# Tuning a minibinder against a Bet v I/major latex protein domain

An isoleucine on a surface loop stood out at this site, a branched hydrophobic side chain following a run of proline, lysine, glycine and serine. It belonged to the target, a Bet v I/Major latex protein domain-containing protein from Ranunculales, and the binder facing it was a helical miniprotein of 63 residues. All structures and binding outcomes here were computed, and none was checked by measurement.

Target sequence: MRKELVNELEVTAPADDVWAIYSSPTLPELILKLLPDEFESIVKDGDGSVGTVLHLTFPKGSIPLSYKEKFVTIDHHKRLKEVRQIEGGYLELGCSFYMDSFHIIVKDCDSCIIKSTTTYEVEDEKANQVESLISIDSLASMAQVLSKYVLENKESNAGHHHKGHGHGHNDHC

Starting binder: GFDEEYAETLRSVAYYREEGLVTGIEEEIIAAIDSTDRPKVKARALKQLRKQVEVLRRKLAAR

Backbone model:
């Protein structure tokens, strides 16, 4: 039976700005820069589109120490990205399924919600042990640093946005 | 701090080991903690180990 862990973070930036970061082919490089203590390495095989595989290695002493994950959904209409573990990691620890998903939900013209979800299945005999190792904290940390990154760029672009067009605004953006 | 919490946690693991409840992941986490001197990694692993101790506590209570 599949179970979920969810984190939601409200961001005072337009959904498209946040989605551009989450869907970017260079997101792994940005993550390594913004969270240098959380990763030993991230190696990308692919161009960042669906089918791309990341090999993540964590600092010595981490459990899990490494895994591979594959981009299985990048839906620009829904602003939804789904990334499934395919080797090592929680699969090796006992999960039969493990997927992280990122959904950028419009709140209004200038704000959105980053909904990060870990979905997993684990064998009954290992469920109690493995579930205690699974946490949304990494995805929550990722959402925090990426939202700060977006907001810092919004601040640096304030002059450009103030030079906005004199014609009307969209009804709803 | 960390040293006091880790020592307390290790005593708990030892108790559950004597009760026959330890299965292996606890030892893997302990080995991982002992393999590194990076504070953030050790703290995260200690949190994982304390969660395992709670699993063991529930197992014992269910006997």
């Amino acid at each position: 039976m599949r179970k979920e862990l969810v984190n939601e973070l409200e961001v005072t930036a337009p959904a498209d700005d946040v989605w551009a970061i989450y869907s970017s082919p260079t997101l792994p490089e940005l993550i390594l820069k913004l969270l240098p203590d959380e990763f030993e390495s991230i190696v990308k095989d692919g161009d960042g589109s669906v089918g791309t595989v990341l090999h993540l290695t964590f600092p010595k002493g981490s459990i899990p120490l490494s895994y591979k994950e594959k981009f299985v959904t990048i839906d620009h209409h829904k602003r939804l990205k789904e990334v499934r573990q395919i080797e090592g990691g929680y699969l090796e620890l006992g999960c039969s399924f493990y997927m992280d998903s990122f959904h950028i939900i419009v709140k209004d013209c200038d704000s959105c919600i980053i909904k990060s979800t870990t979905t997993y299945e684990v064998e009954d005999e290992k469920a109690n042990q493995v579930e205690s190792l699974i946490s949304i904290d990494s995805l929550a940390s990722m959402a925090q640093v990426l939202s700060k990154y977006v907001l810092e760029n919004k601040e640096s672009n304030a002059g450009h946005h103030h030079k906005g067009h004199g014609h009307g605004h969209n009804d709803h953006c | 701090g960390f040293d006091e919490e880790y020592a307390e946690t290790l005593r708990s693991v030892a108790y559950y080991r004597e009760e026959g409840l330890v299965t292996g992941i606890e030892e893997e986490i302990i080995a991982a903690i002992d393999s590194t001197d990076r504070p953030k990694v050790k703290a995260r692993a200690l949190k994982q180990l304390r969660k395992q101790v709670e699993v063991l506590r529930r197992k014992l209570a269910a006997r």

At the start, the binder's second helix rested on target G61, I63, Q129 and L133. Its third helix ran from the target's P59 loop to the helical stretch around S132, with binder K40, R44 and K47 forming salt bridges to target D37, E38 and D137, respectively. Each step below altered the best design so far, which I call the reference.

## Step 1: positions 32, 35 and 47

According to the prediction, changing A to K at position 32, S to P at 35 and K to A at 47 made binding far worse. No reliable complex emerged. Binder A32 had fitted against target G61 and I63, where lysine may be too long. Proline at 35 could distort the second helix, and alanine at 47 cannot pair with target D137. Any of these could have contributed.

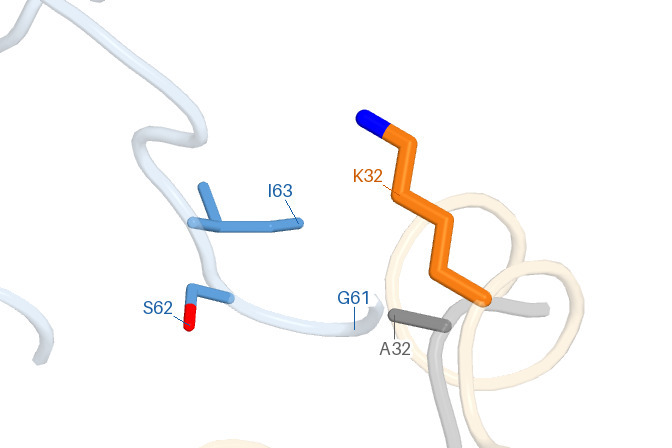
A to K at position 32 near target G61, S62 and I63, with the old side chain gray, the new one orange and target residues blue. Here and below, any dashes link polar atoms that lie close in one sampled model; the description keeps to bonds found in a majority of the models.

## Step 2: positions 32, 47 and 51

With A to N at position 32, K to Q at 47 and K to E at 51, the modelled association seemed to deteriorate. Binder N32 kept target G61 but lost I63, which binder E28 now touched. Q47 gave up the salt bridge, and E51 only grazed target S132, where lysine had packed. With three contacts eroded together, the blame could not be assigned.

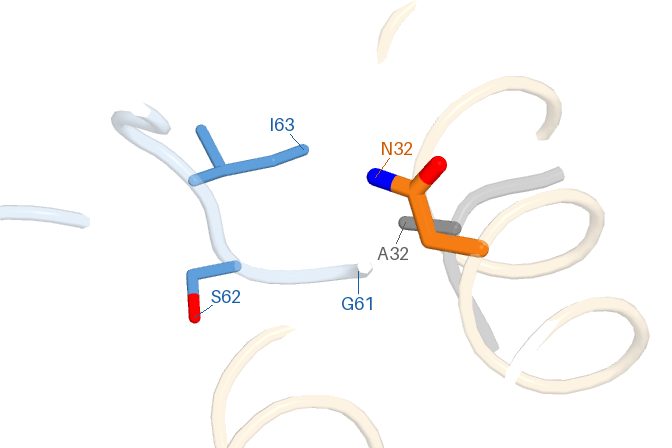
A to N at position 32, with target G61, S62 and I63.

## Step 3: positions 26 and 35

Predicted binding went down sharply with E to L at position 26 and S to L at 35. These second-helix residues had only skimmed the target, E26 at Q129 and S35 at K60 and G61. Neither leucine found a hydrophobic partner, and binder I25 lost its contact with target Q129. These small shifts did not fully explain so large a drop.

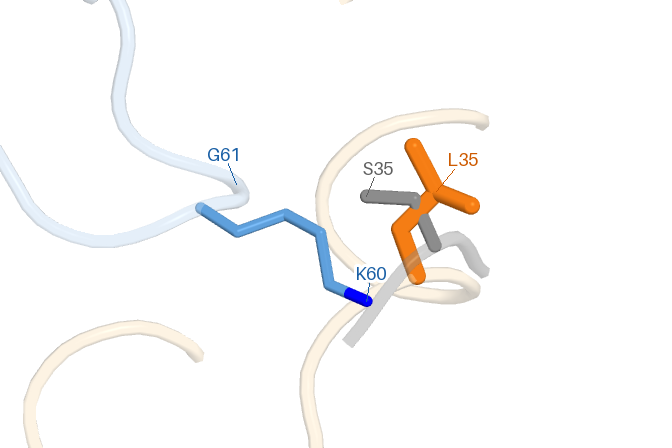
S to L at position 35, with target K60 and G61.

## Step 4: position 58

The variant with R to P at position 58 was predicted to bind about as well as the reference. Neither residue made a lasting target contact. Proline usually disrupts a helix, but this one lay near the end of the third, past the contacting residues, which may explain the tolerance. The reference stayed.

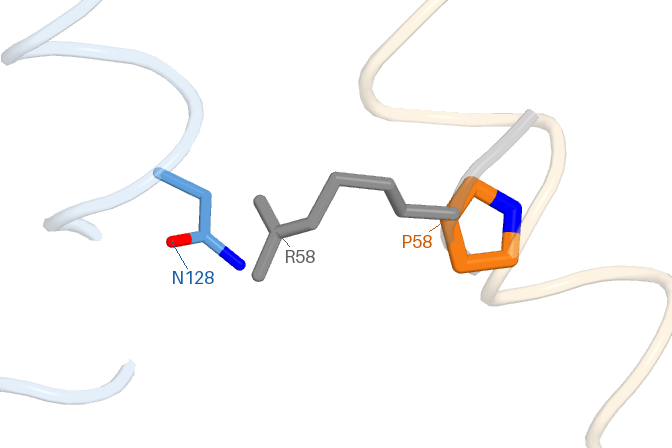
R to P at position 58, with target N128.

## Step 5: positions 32 and 38

With A to D at position 32 and R to Y at 38, the computed association fell away badly. The pair could not be placed with confidence. Aspartate would bring a charge against target G61 and I63, and tyrosine would put a rigid ring where the binder's loop arginine had lain on target P59. All three replacements for A32 had been larger and more polar, suggesting a snug nonpolar spot, though none was tested alone.

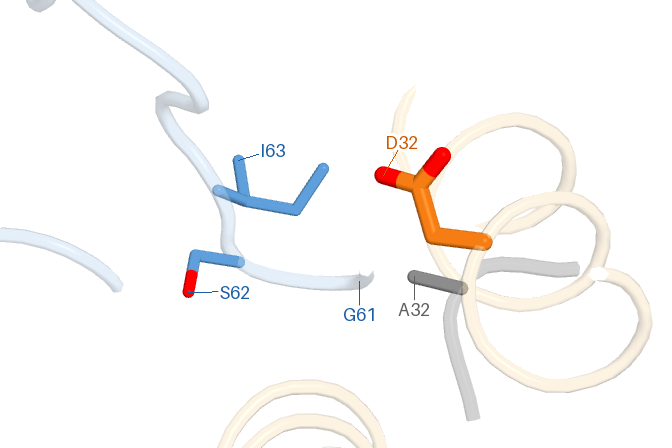
A to D at position 32, with target G61, S62 and I63.

## Step 6: positions 28, 38 and 52

Binding was predicted to drop steeply with E to Q at position 28, R to Y at 38 and Q to K at 52. The binding geometry was again uncertain. Binder Q52 had hydrogen-bonded to target S132 and the backbone of Q129. An amide can both donate and accept such bonds, whereas lysine only donates. E28 had hardly reached target I63, but the tyrosine shared with step 5 was another suspect.

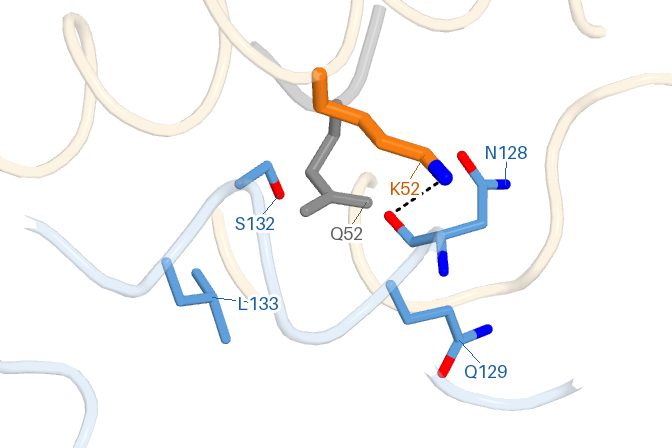
Q to K at position 52, with target N128, Q129, S132 and L133.

## Step 7: position 29

According to the prediction, I to F at position 29 bound worse than the reference. Isoleucine had packed on target I63, and phenylalanine reached both I63 and L133. However, binder Q48 lost its hydrogen bond to the I63 backbone. The ring probably crowded its neighbours, so the extra contact came at a cost.

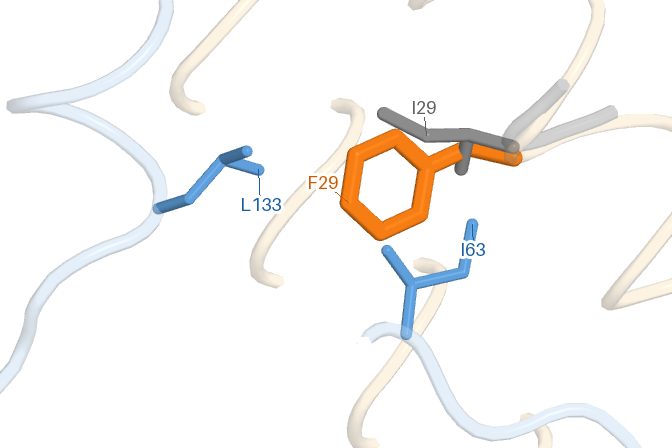
I to F at position 29, with target I63 and L133.

## Step 8: position 50

With R to E at position 50, the modelled association seemed to improve, and this variant became the reference. Neither side chain held a contact with the target, so the interface offered no explanation. Reversing a charge on the strongly basic third helix might have eased repulsion within the binder, but that is a guess.

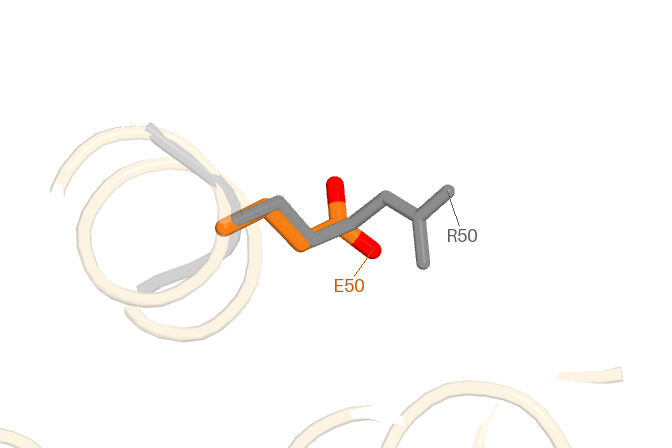
R to E at position 50, with no target residue close enough to draw.

## Step 9: position 29

Predicted binding plunged with I to Y at position 29. No trustworthy arrangement of the two proteins remained. Tyrosine has the bulk of the phenylalanine from step 7 plus a hydroxyl, which would be costly to bury beside target I63 without a partner. Both results suggested that a ring suited this position poorly.

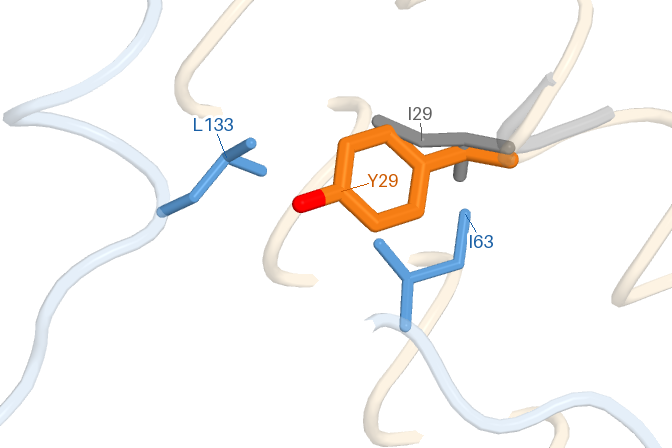
I to Y at position 29, laid onto the earlier design's pose, with target I63 and L133.

## Step 10: positions 8, 25 and 28

The variant with E to A at position 8, I to Y at 25 and E to M at 28 was predicted to bind better, and all three changes were kept. Position 8, on the first helix, stayed clear of the target. Binder I25 had been touching only target L133, whereas Y25 covered Q129, V130 and L133 and hydrogen-bonded to the L93 backbone. M28 settled on target I63 and L93, replacing a carboxylate that had barely reached I63. The two second-helix changes plausibly helped by covering more hydrophobic surface, though their shares were not separated.

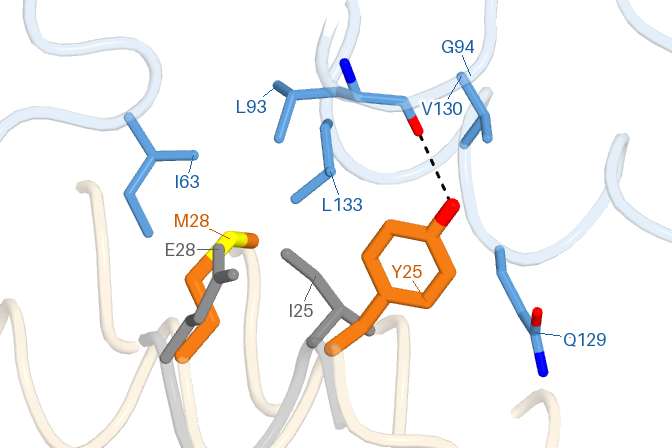
I to Y at position 25 and E to M at 28, with target I63, L93, G94, Q129, V130 and L133.

## Step 11: positions 27 and 48

With E to D at position 27 and Q to M at 48, the computed association strengthened, giving a new reference. Position 27 made no steady contact either way. Binder Q48 had hydrogen-bonded to the target's I63 backbone and leaned on L133, while methionine traded that bond for packing on both residues. A flexible nonpolar chain seems a good match there, although it was not tested alone. Binder V55 also gained contact with target Q129, and binder T23 lost its hydrogen bond to it.

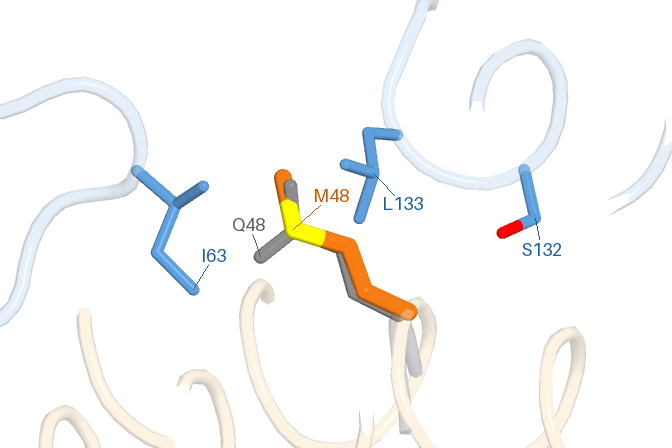
Q to M at position 48, with target I63, S132 and L133.

## Step 12: position 40

Binding was predicted to go down with K to E at position 40. By now this third-helix lysine only brushed target E38, and the glutamate only brushed target D37. Charge acts at a distance, so repulsion from this acidic pair was a likely cause. Binder S35 also let go of target K60, and binder V55 of target Q129.

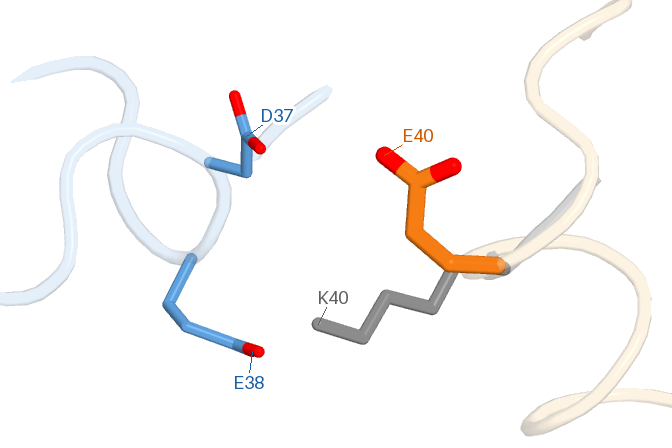
K to E at position 40, with target D37 and E38.

## Step 13: position 25

According to the prediction, Y to N at position 25 bound less well than the reference. Asparagine made a hydrogen bond to the target's Q129 backbone, but lost the one to L93 and the packing on Q129 and L133. Binder S35 and V55 slipped as in step 12. This lone change supported a real role for the tyrosine's reach and ring surface.

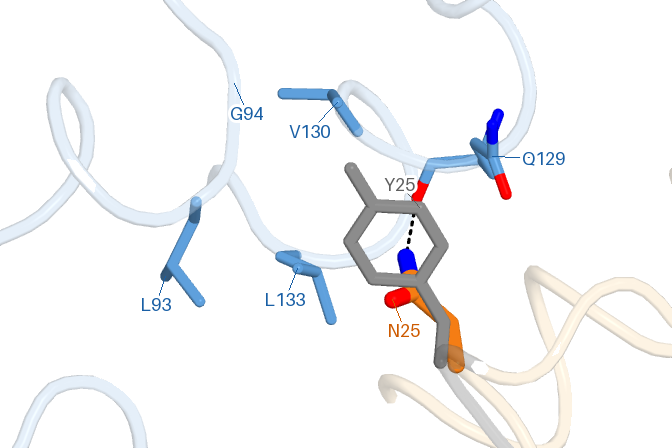
Y to N at position 25, with target L93, G94, Q129, V130 and L133.

## Step 14: positions 38 and 47

With R to Q at position 38 and K to Y at 47, the modelled association seemed to hold, and the reference stayed. Binder Q38 only skimmed target P59 and K60. Y47 found no partner, but K47 had already drifted to the margin of target D137. Small gains may have offset the losses, as binder T23 and E26 hydrogen-bonded to target Q129 and Y25 touched target V130. Neither original side chain appeared essential here.

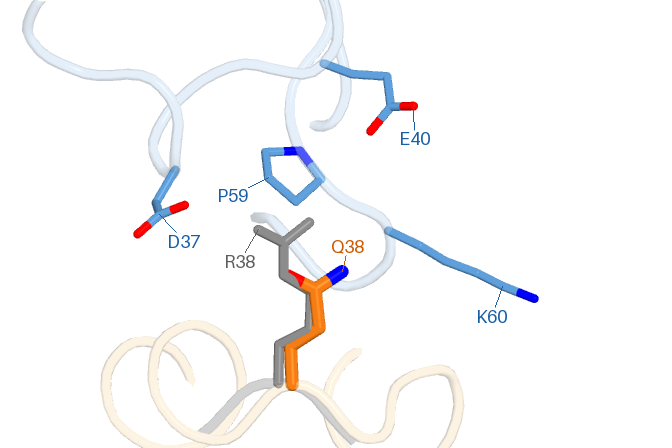
R to Q at position 38, with target D37, E40, P59 and K60.

## Step 15: positions 25, 36 and 51

Predicted binding fell heavily with Y to D at position 25, T to K at 36 and K to A at 51. The model gave no dependable complex. Aspartate would put a short, charged group where the ring had covered target L133. The binder's loop residue T36 had hydrogen-bonded to the target's K60 backbone and touched G61, and binder K51 had rested on target S132. Three separate footholds were thus altered at once.

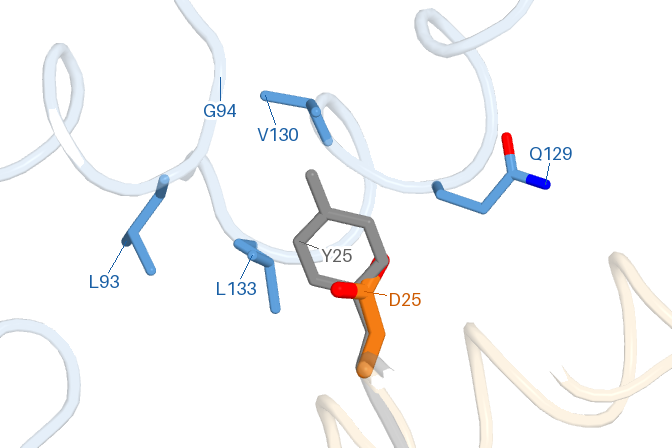
Y to D at position 25, laid onto the earlier design's pose, with target L93, G94, Q129, V130 and L133.

## Step 16: position 41

The variant with V to I at position 41 was predicted to bind much like the reference and was not adopted. Valine had packed on target G61, and isoleucine reached P59 as well. Binder S35 gained a hydrogen bond to the G61 backbone, while V55 lost target Q129. There was apparently room for another carbon, but no net reward.

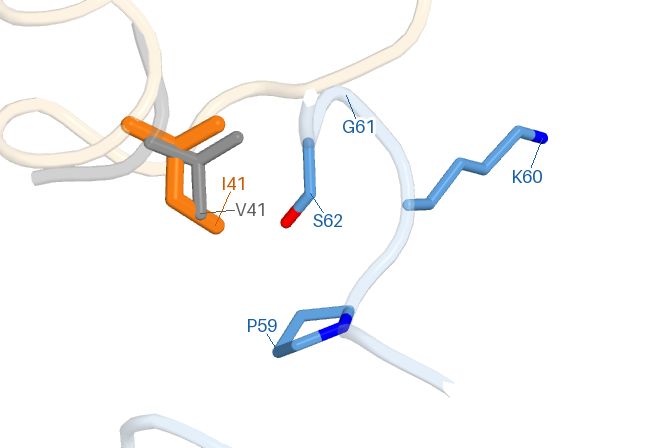
V to I at position 41, with target P59, K60, G61 and S62.

## Step 17: positions 41 and 48

With V to A at position 41 and M to V at 48, the computed association deteriorated severely. Binder A41 scarcely reached the target loop, and V48 kept target L133 but lost I63. Binder M28 lost I63 too, and T36 lost its backbone hydrogen bond to target K60, though S35 gained one to target G61. Shortening both side chains probably left the interface underfilled.

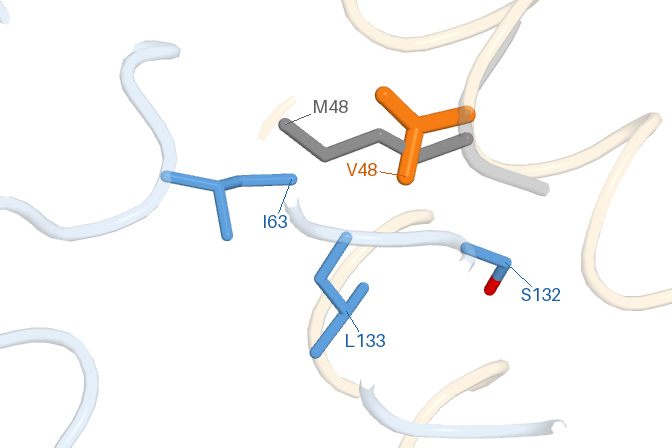
M to V at position 48, with target I63, S132 and L133.

## Step 18: position 15

Predicted binding stayed put with Y to F at position 15, as did the reference. This first-helix position made no steady target contact with or without its hydroxyl. Binder T23, Y25 and V55 shifted their contacts with target Q129 and V130 as in step 14, suggesting that those contacts came and went easily.

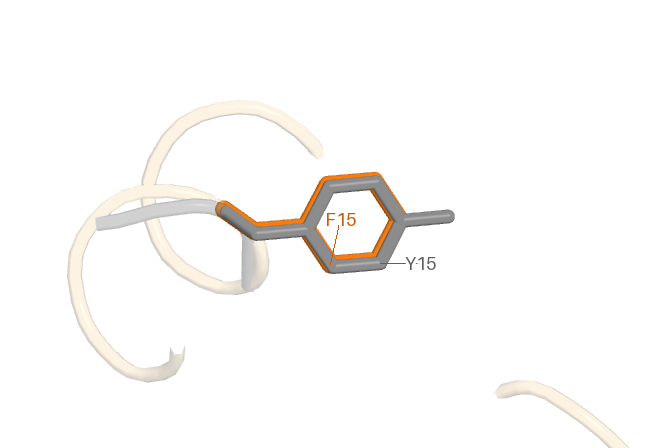
Y to F at position 15, with no target residue near enough to show.

## Step 19: positions 29 and 35

According to the prediction, I to L at position 29 with S to Q at 35 bound worse than the reference. Binder I29 had by now been spanning target I63 and L133, but leucine kept only L133. Q35 lay on target K60 just as serine had. The altered branching at 29 was therefore the likelier cause, though it was not isolated.

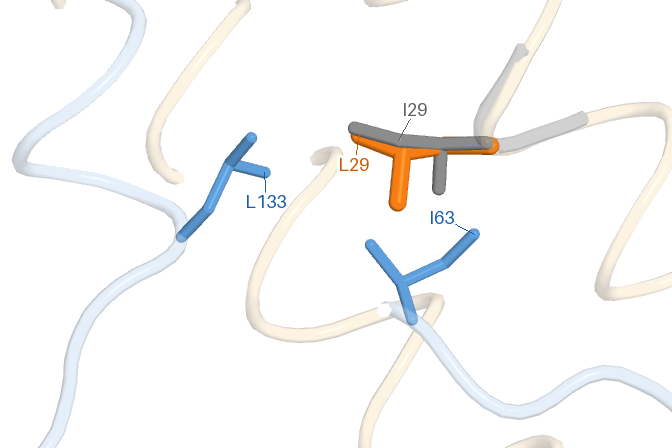
I to L at position 29, with target I63 and L133.

## What the predictions favor

The best design came from step 11. It carried A8, Y25, D27, M28, M48 and E50, had a confidently modelled interface, and was predicted to bind far better than the start.

Final binder: GFDEEYAATLRSVAYYREEGLVTGYEDMIIAAIDSTDRPKVKARALKMLEKQVEVLRRKLAAR

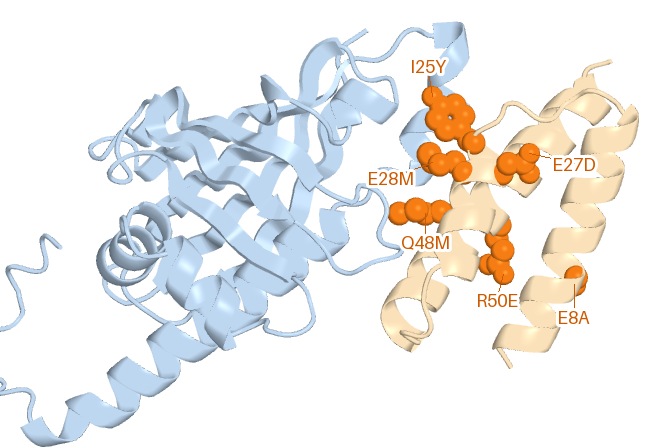
The whole final complex, with the target pale blue, the binder pale orange and side chains that differ from the start as orange spheres.

The predictions favored a well-fitted hydrophobic centre over target I63, L93 and L133, supplied by methionines at binder positions 28 and 48 and isoleucine at 29. Tyrosine at 25 added a broad ring and a hydrogen bond to the target's L93 backbone. Against target G61, the best design kept a small alanine at 32 and valine at 41, where isoleucine did equally well.

Polar residues framed that centre. Binder T36 bonded to the target's K60 backbone, binder Q52 to target Q129 and S132, and binder R44 paired with target E38. Binder E50 was favored for reasons the contacts did not reveal.

The clearest things to avoid were aromatic rings at 29, a short polar residue at 25, and a negative charge at 40 facing target D37 and E38. On weaker evidence from combined changes, the predictions also disfavored larger polar residues at 32, replacing S35 or Q52, tyrosine at 38, and shortening 41 and 48 together.